# Substitutions in a minibinder against a bacterial ferredoxin

The target is a bacterial ferredoxin, a small iron-sulfur protein that carries electrons.

Target sequence: MAYVVADPCIKCKYTDCVEVCPVNCFYEGANFLVIHPDECIDCGACEPVCPTKAIFPETELPEQWKEYKALNADLSTKWPNIAEKKSALPEAEEFKSKDGKRSLLDPAPGS

The binder has 66 residues in three helices.

Starting sequence: SKAMMRALRREMREYMRDLERKYGKEGIKQLLIRAAKDDKARKAVKAMHNRERAKVMARVEAEFAD

In silico complex, binder last:
């Protein structure tokens, strides 16, 4: 079982979760983060620190966000690893309280 | 290798269980929440994880060296 990054992270990318992950299993896109499900140790450390409450255990992923399980698995094989916190995106505060952001997800890798 | 990565994950999972036993579920949660708000606490948590991960990696690599 693993944790999954879902919709609320899109356009925000606060990265607080990255600093508390003991196994560095986060991978970064241009405006989103994903967890590698096979590297995750199911410790739950990342969930309480996420400012957008975007991180869920896969068994508690809300129904409207079930697609994010497969999306995390796929993108974590394509995007670069991130092991250190970065500044949130410039628009993070604007998008922090918004949902339904799937169409805004940028498939480009982070840098 | 897959066997090495499984061993790494097992050892790191036990490390996190040991932390939970030491601080309690609520204690660990509060430590992590503080780390999100305070740079000194964040760096301390990161350093603690990095130190343990390095120890685990060295043990696992030595075990699979041959």
């Amino acid at each position: 079982m693993a944790y999954v990054v879902a919709d609320p992270c899109i356009k925000c990318k606060y990265t607080d979760c990255v600093e508390v992950c003991p196994v560095n299993c986060f991978y970064e896109g241009a405006n989103f983060l994903v967890i590698h499900p096979d590297e995750c140790i199911d410790c739950g450390a990342c969930e309480p620190v996420c400012p957008t409450k975007a991180i869920f255990p896969e068994t508690e992923l809300p129904e409207q966000w079930k697609e994010y399980k497969a999306l995390n698995a796929d993108l974590s094989t394509k995007w670069p690893n991130i092991a250190e916190k970065k500044s949130a995106l410039p628009e993070a505060e604007e998008f922090k309280s918004k949902d339904g952001k799937r169409s805004l997800l940028d498939p480009a890798p982070g840098s | 290798s897959k066997a090495m990565m499984r061993a790494l994950r097992r050892e790191m999972r036990e490390y996190m269980r040991d932390l939970e036993r030491k601080y309690g579920k609520e204690g660990i949660k509060q430590l992590l929440i503080r780390a999100a708000k305070d740079d000194k606490a964040r760096k301390a948590v990161k350093a603690m994880h990095n130190r343990e991960r390095a120890k685990v990696m060295a043990r696992v690599e030595a075990e699979f060296a041959d």

The site on the target combines nonpolar residues (Val20, Pro22, Val23, Ile41, Ala45, Pro48, Val49) with acidic ones, including Glu19, Asp38 and Glu39. All structures and outcomes here come from a prediction model, and real binding may differ. Each variant is built on the best design so far and compared with it.

## Leu8Phe

Leu8, in the binder's first helix, has no steady contact with the target. Phenylalanine here is predicted to boost binding. The ring rests against target Val23, apparently reaching a nonpolar surface that leucine misses, and the substitution is carried forward.

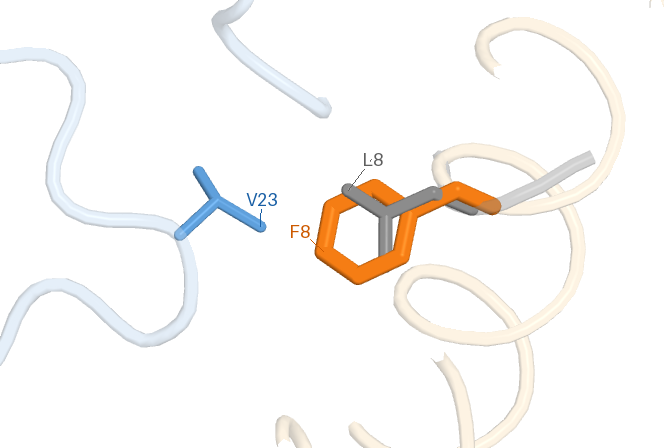
Leu8Phe near target Val23, with the old side chain gray, the new one orange and target residues blue. Dashes in these pictures mark polar contacts in a single prediction; the description keeps to bonds found in a majority of the models.

## Val45Arg/Lys46Gly

In the binder's third helix, Val45 grazes target Glu19 and Val20, while Lys46 forms a salt bridge with Glu19 and a hydrogen bond to the target backbone at Ala83. Predicted affinity is much lower. Neither new residue holds a contact, and the binder shifts. The lost charge pair and glycine's flexibility may both contribute.

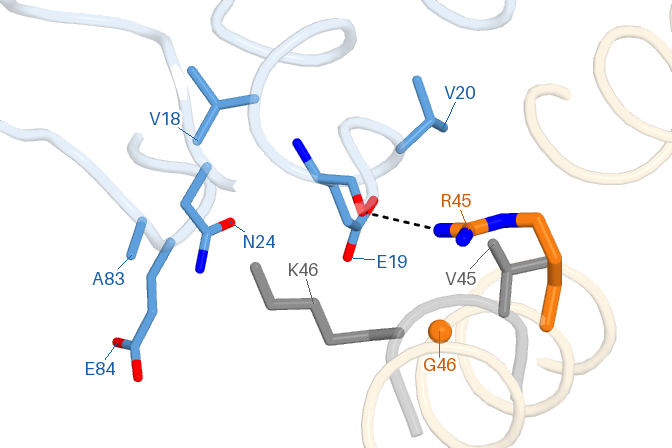
Val45Arg/Lys46Gly with target Glu19, Val20 and Ala83.

## Tyr15Leu/Ala36Leu

Binder Tyr15 lightly touches target Pro22, and Ala36, in the second helix, sits against target Val49. The pair is computed to be strongly unfavorable. Leu15 loses contact, Leu36 still meets Val49, and three of the binder's hydrogen-bonding residues (Arg9, Lys46, His49) let go of the target backbone, suggesting a disturbed fit.

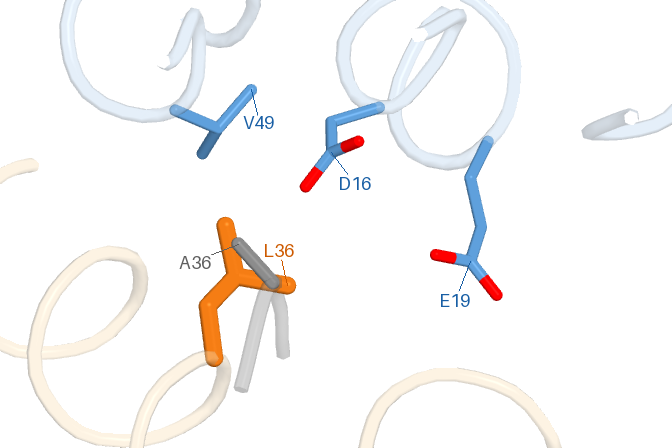
Ala36Leu with target Asp16, Glu19 and Val49.

## Lys46Glu/Arg53Pro

Binder Lys46 pairs with target Glu19, and Arg53, further along the third helix, hydrogen-bonds to the backbone of target Pro22. This variant is far less likely to bind, by the model, and cannot be placed reliably. Glutamate probably repels Glu19, while proline removes the hydrogen-bond donor and may distort the helix.

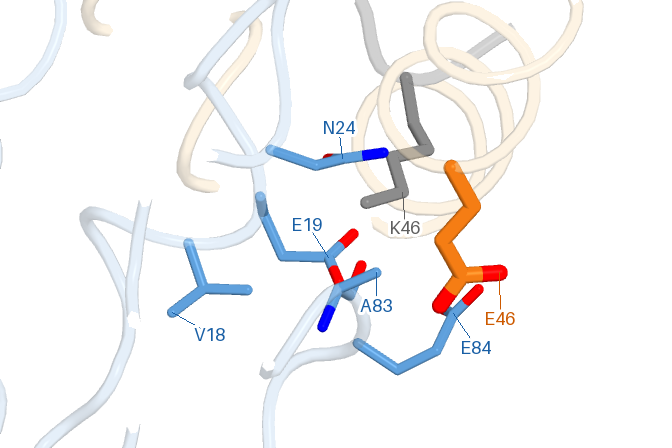
Lys46Glu, overlaid on the earlier design's pose, with target Glu19, Ala83 and Glu84.

## Arg13Glu/Leu32Lys

Binder Arg13 hydrogen-bonds to the backbone of target Ile41, and Leu32, in the second helix, covers target Val20 and Ala45. The substitutions are predicted to diminish binding sharply, leaving no dependable arrangement. Either could be responsible: glutamate cannot donate that bond, and lysine brings charge to a nonpolar patch.

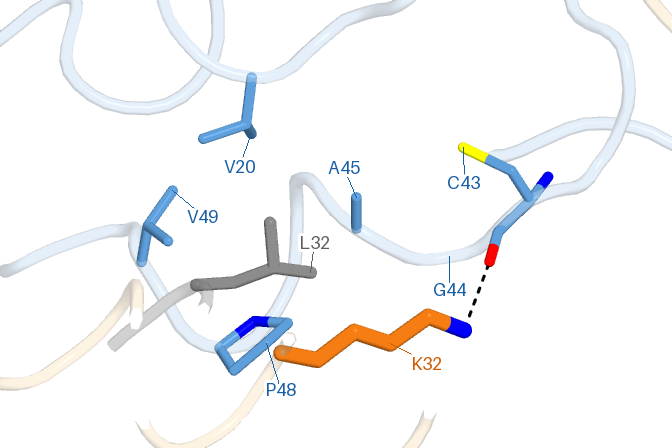
Leu32Lys with target Val20, Ala45 and Pro48.

## Met12Ser

Met12, in the binder's first helix, lies across target Pro22 and Val23. With serine, predicted affinity is much lower. The small polar side chain only brushes target Val23 and Ile41, probably leaving this hydrophobic surface poorly covered.

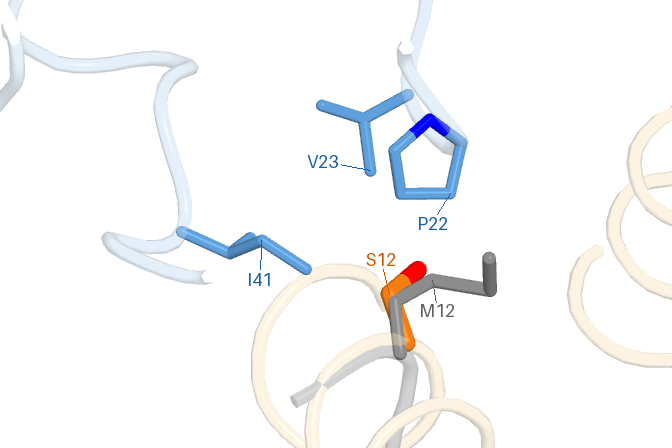
Met12Ser with target Pro22, Val23 and Ile41.

## Ile33Trp/Arg53Thr

Ile33, in the binder's second helix, contacts target Pro48, while Arg53 bonds to the target backbone at Pro22. The combination is predicted to be highly deleterious. Tryptophan finds no steady contact despite its size, and threonine just grazes Pro22, presumably too short to keep the bond.

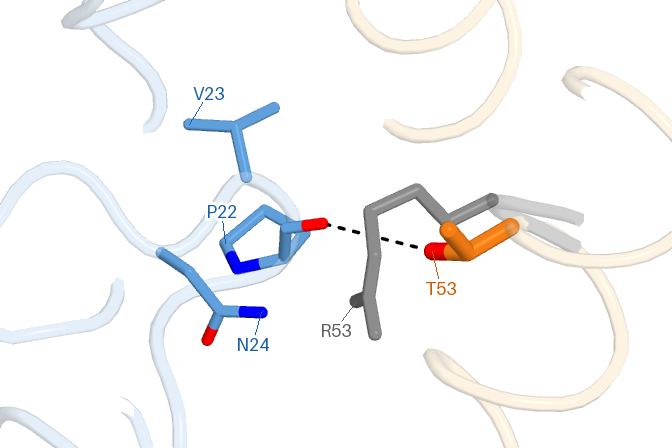
Arg53Thr with target Pro22, Val23 and Asn24.

## Arg42Lys

Arg42, in the binder's third helix, lies against target Glu19 and Lys85. Lysine is predicted to diminish binding. It keeps both neighbors, but its charge sits close to that of Lys85, so repulsion is a plausible cause.

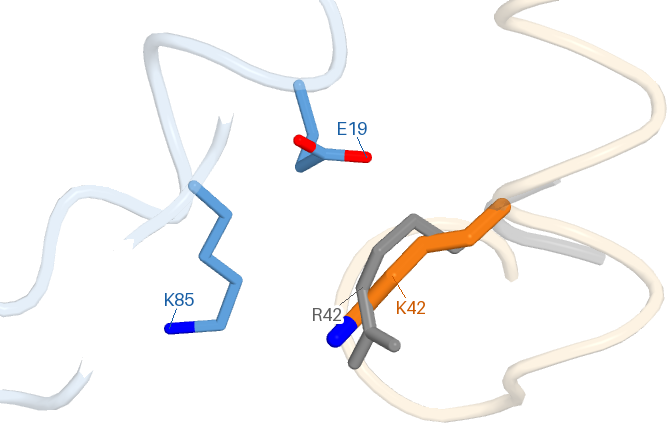
Arg42Lys with target Glu19 and Lys85.

## Met12Val

Binder Met12, which covers target Pro22 and Val23, now becomes valine. The substitution is computed to be unfavorable. Valine keeps both contacts and adds target Ile41, so contacts alone do not explain the loss. It costs less than serine, consistent with a nonpolar preference, but its branched shape may suit the helix less well than methionine.

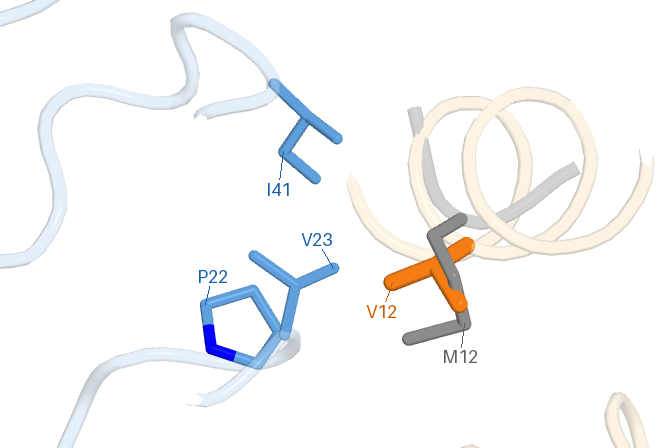
Met12Val with target Pro22, Val23 and Ile41.

## Ala35Gly/His49Tyr

Binder Ala35 skims target Val20. His49, in the third helix, touches target Val20 and Pro22 and hydrogen-bonds to the Val20 backbone. Predicted affinity is far lower. Tyrosine preserves these interactions and adds target Cys21, while Gly35 loses contact. A looser second helix or the larger ring could be the cause.

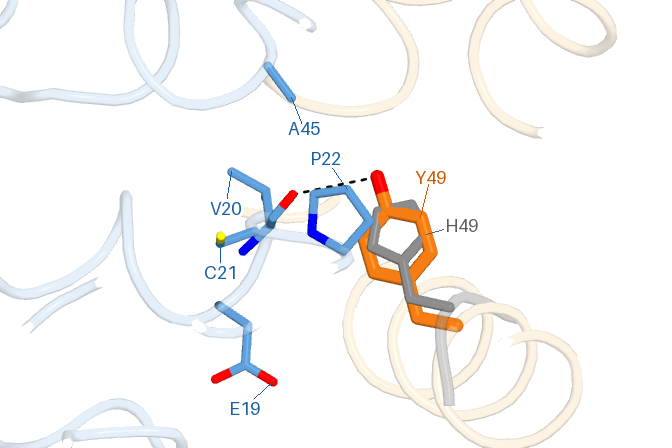
His49Tyr with target Val20, Cys21 and Pro22.

## Lys46Tyr/Arg53Trp

Aromatic residues replace binder Lys46, the partner of target Glu19, and Arg53, which bonds to target Pro22. By the model, the variant is much less likely to bind, and its position is uncertain. The rings probably cannot replace long, positively charged side chains on this acidic target.

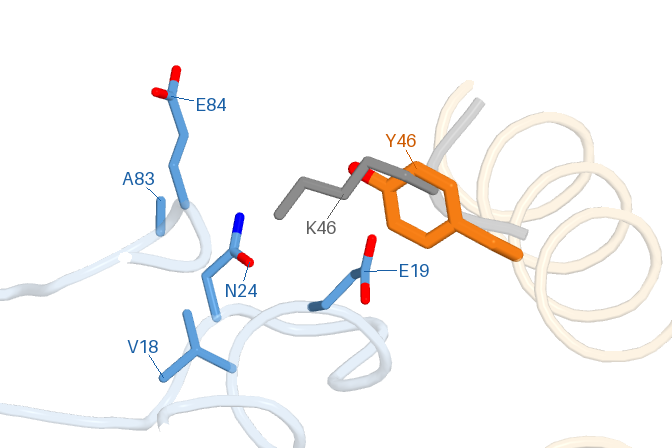
Lys46Tyr with target Glu19, Ala83 and Glu84.

## Arg53Met

Here binder Arg53, with its hydrogen bond to target Pro22, changes alone. Methionine is predicted to be strongly deleterious, and no convincing complex emerges. Since methionine is also long and flexible, arginine's charged, hydrogen-bonding tip seems to be what matters.

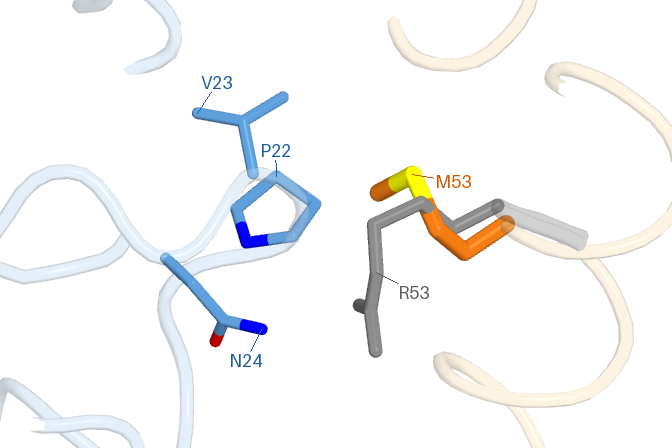
Arg53Met, overlaid on the earlier design's pose, with target Pro22, Val23 and Asn24.

## Ile28Met/Ala36Val

In the binder's second helix, Ile28 has no steady target contact and Ala36 meets target Val49. Predicted affinity is higher, and both substitutions join Phe8 in the best design so far. Met28 also lacks a partner, while Val36 touches target Asp16 as well as Val49. Valine may fill the space better, though its effect cannot be separated from that of Met28.

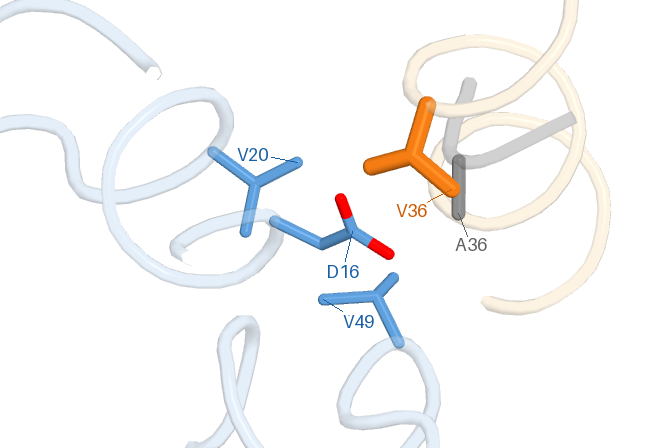
Ala36Val with target Asp16, Val20 and Val49.

## Phe8Ile/Leu32Glu

Binder Phe8 rests on target Val23, and Leu32 on target Val20 and Ala45. The pair is predicted to diminish binding greatly. Ile8 loses the contact; Glu32 keeps leucine's neighbors but probably pays for holding a charge against them. The salt bridge from binder Lys46 and the hydrogen bond from His49 also disappear.

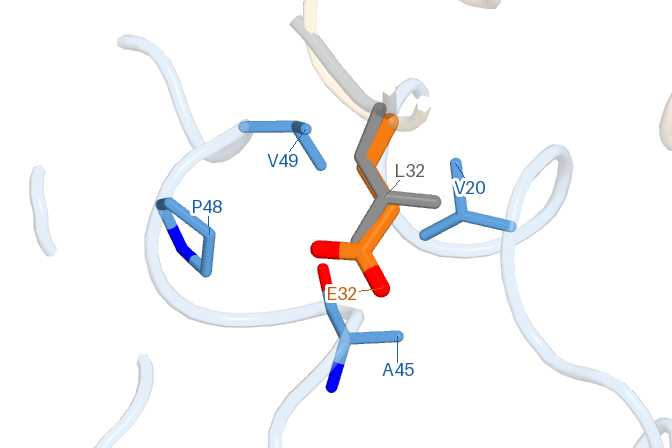
Leu32Glu with target Val20, Ala45 and Val49.

## Ile33Tyr/His49Glu

Binder Ile33 now only grazes target Pro48 and Val49, while His49 bonds to target Val20 and touches Pro22. This variant is computed to be very unfavorable. Tyrosine settles against Pro48, and glutamate contacts Val20 and Pro22 without the hydrogen bond. Trading a donor for a negative charge is a likely cost.

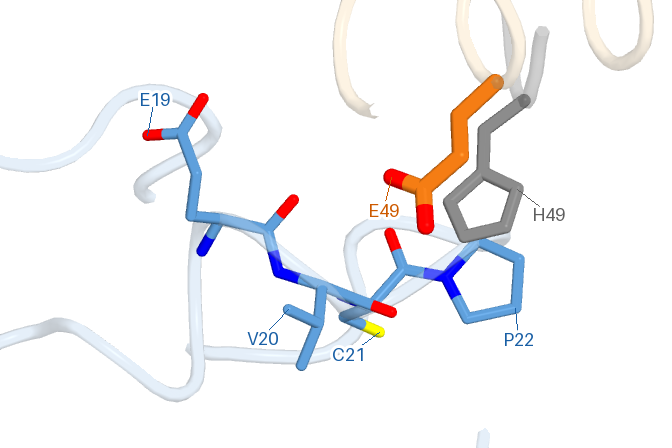
His49Glu with target Glu19, Val20 and Pro22.

## Arg42Met/Asp66Gln

Binder Arg42 forms a salt bridge with target Glu19, and the terminal Asp66 has no steady contact. The pair is predicted to be beneficial and is carried forward. Met42 lies along target Glu19 and Val20, Gln66 remains free, and binder Lys46 exchanges its bond to target Ala83 for a salt bridge with Glu84. Removing positive charge near target Lys85 may help, as may losing the terminal aspartate.

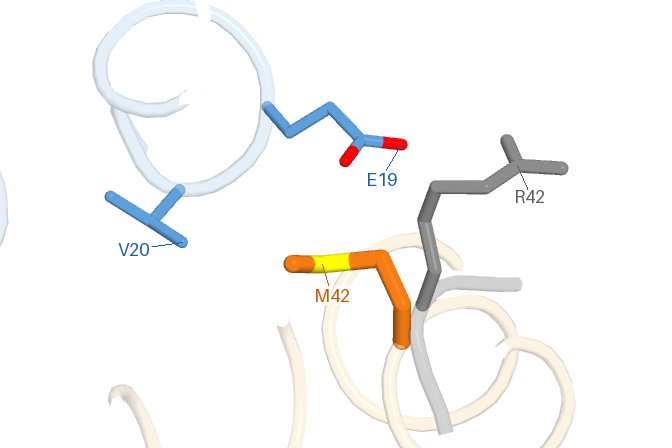
Arg42Met with target Glu19 and Val20.

## Phe8Val/Tyr15Met

In the binder's first helix, Phe8 contacts target Val23 and Tyr15 brushes target Pro22. Without these rings, predicted affinity is much lower. Neither replacement holds a contact. Valine, like leucine and isoleucine at position 8, appears too short to reach Val23, though losing Tyr15 may also count.

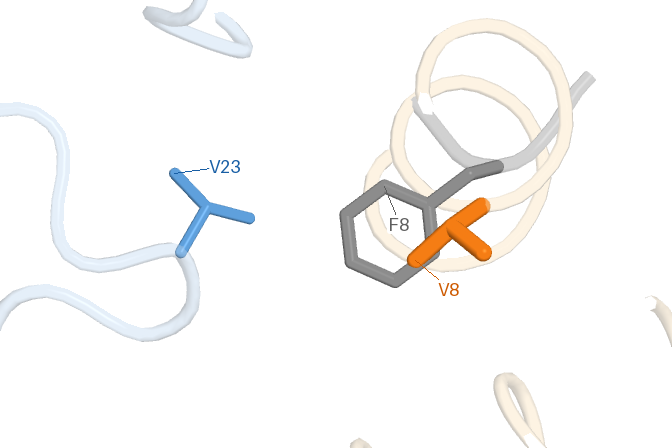
Phe8Val with target Val23.

## Met42Gly

Binder Met42 touches target Glu19 and Val20. Removing its side chain is predicted to be roughly neutral, and methionine stays. Glycine hardly meets Glu19, but binder Val36 and Lys46 gain hydrogen bonds to the target, perhaps offsetting lost contacts, including Lys46's bridge to Glu19. Methionine's packing therefore seems dispensable.

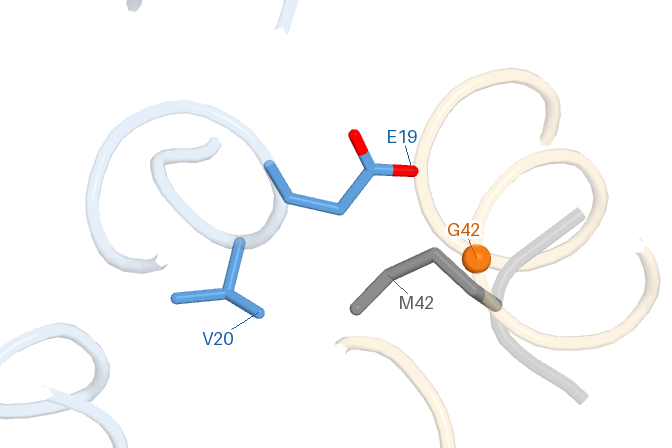
Met42Gly with target Glu19 and Val20.

## Met16Val/Met42Pro

Met16, in the binder's first helix, spans target Pro22, Ile41 and Cys43, while Met42 meets target Glu19 and Val20. The variant is far less likely to bind, by the model. Val16 retains only Ile41, Pro42 has no steady contact, and the binder shifts, taking Phe8 off target Val23. Both lost reach and proline's backbone constraints may contribute.

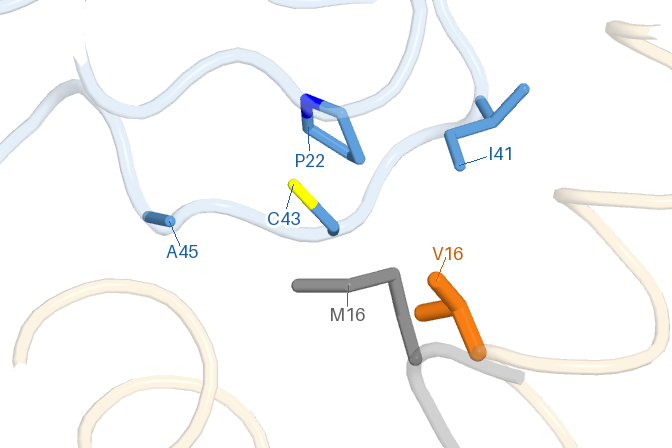
Met16Val with target Pro22, Ile41 and Cys43.

## Leu8Phe/Ile28Met/Ala36Val/Arg42Met/Asp66Gln

The best design overall carries these five substitutions. Its predicted affinity is much higher than that of the start, and its interface is modelled with confidence.

Final sequence: SKAMMRAFRREMREYMRDLERKYGKEGMKQLLIRAVKDDKAMKAVKAMHNRERAKVMARVEAEFAQ

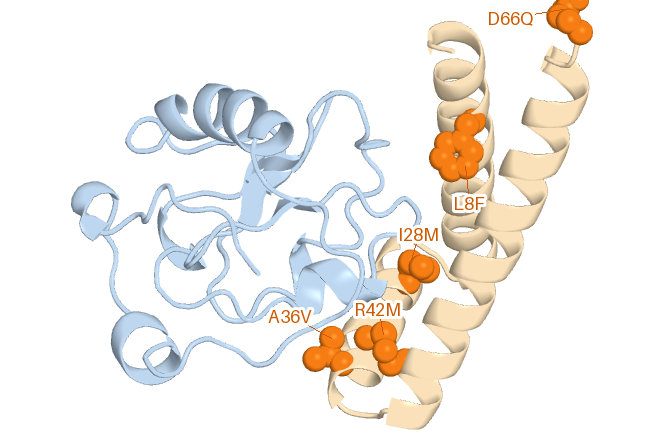
The final complex, with the target pale blue, the binder pale orange and side chains that differ from the start as orange spheres.

The predictions favor nonpolar side chains with enough reach to cover target Pro22, Val23 and Ile41: phenylalanine at binder position 8 and methionine at 12 and probably 16. On the second helix, Leu32, Ile33 and a modestly sized residue at 36 cover target Val20, Ala45, Pro48 and Val49, though the evidence here comes from paired substitutions.

Around this packing, the predictions favor hydrogen-bond donors. Binder Arg9, Arg13, His49 and Arg53 all engage the target backbone, with Arg53 the best supported, while Lys46 pairs with target Glu19 and Glu84. Binder position 42, near target Lys85, accepts methionine or glycine and seems better uncharged. The changes to avoid, by the model, are replacing Arg53 and shortening Met12, and probably also putting charge at 32, acids at 13, 46 or 49, or proline in the third helix.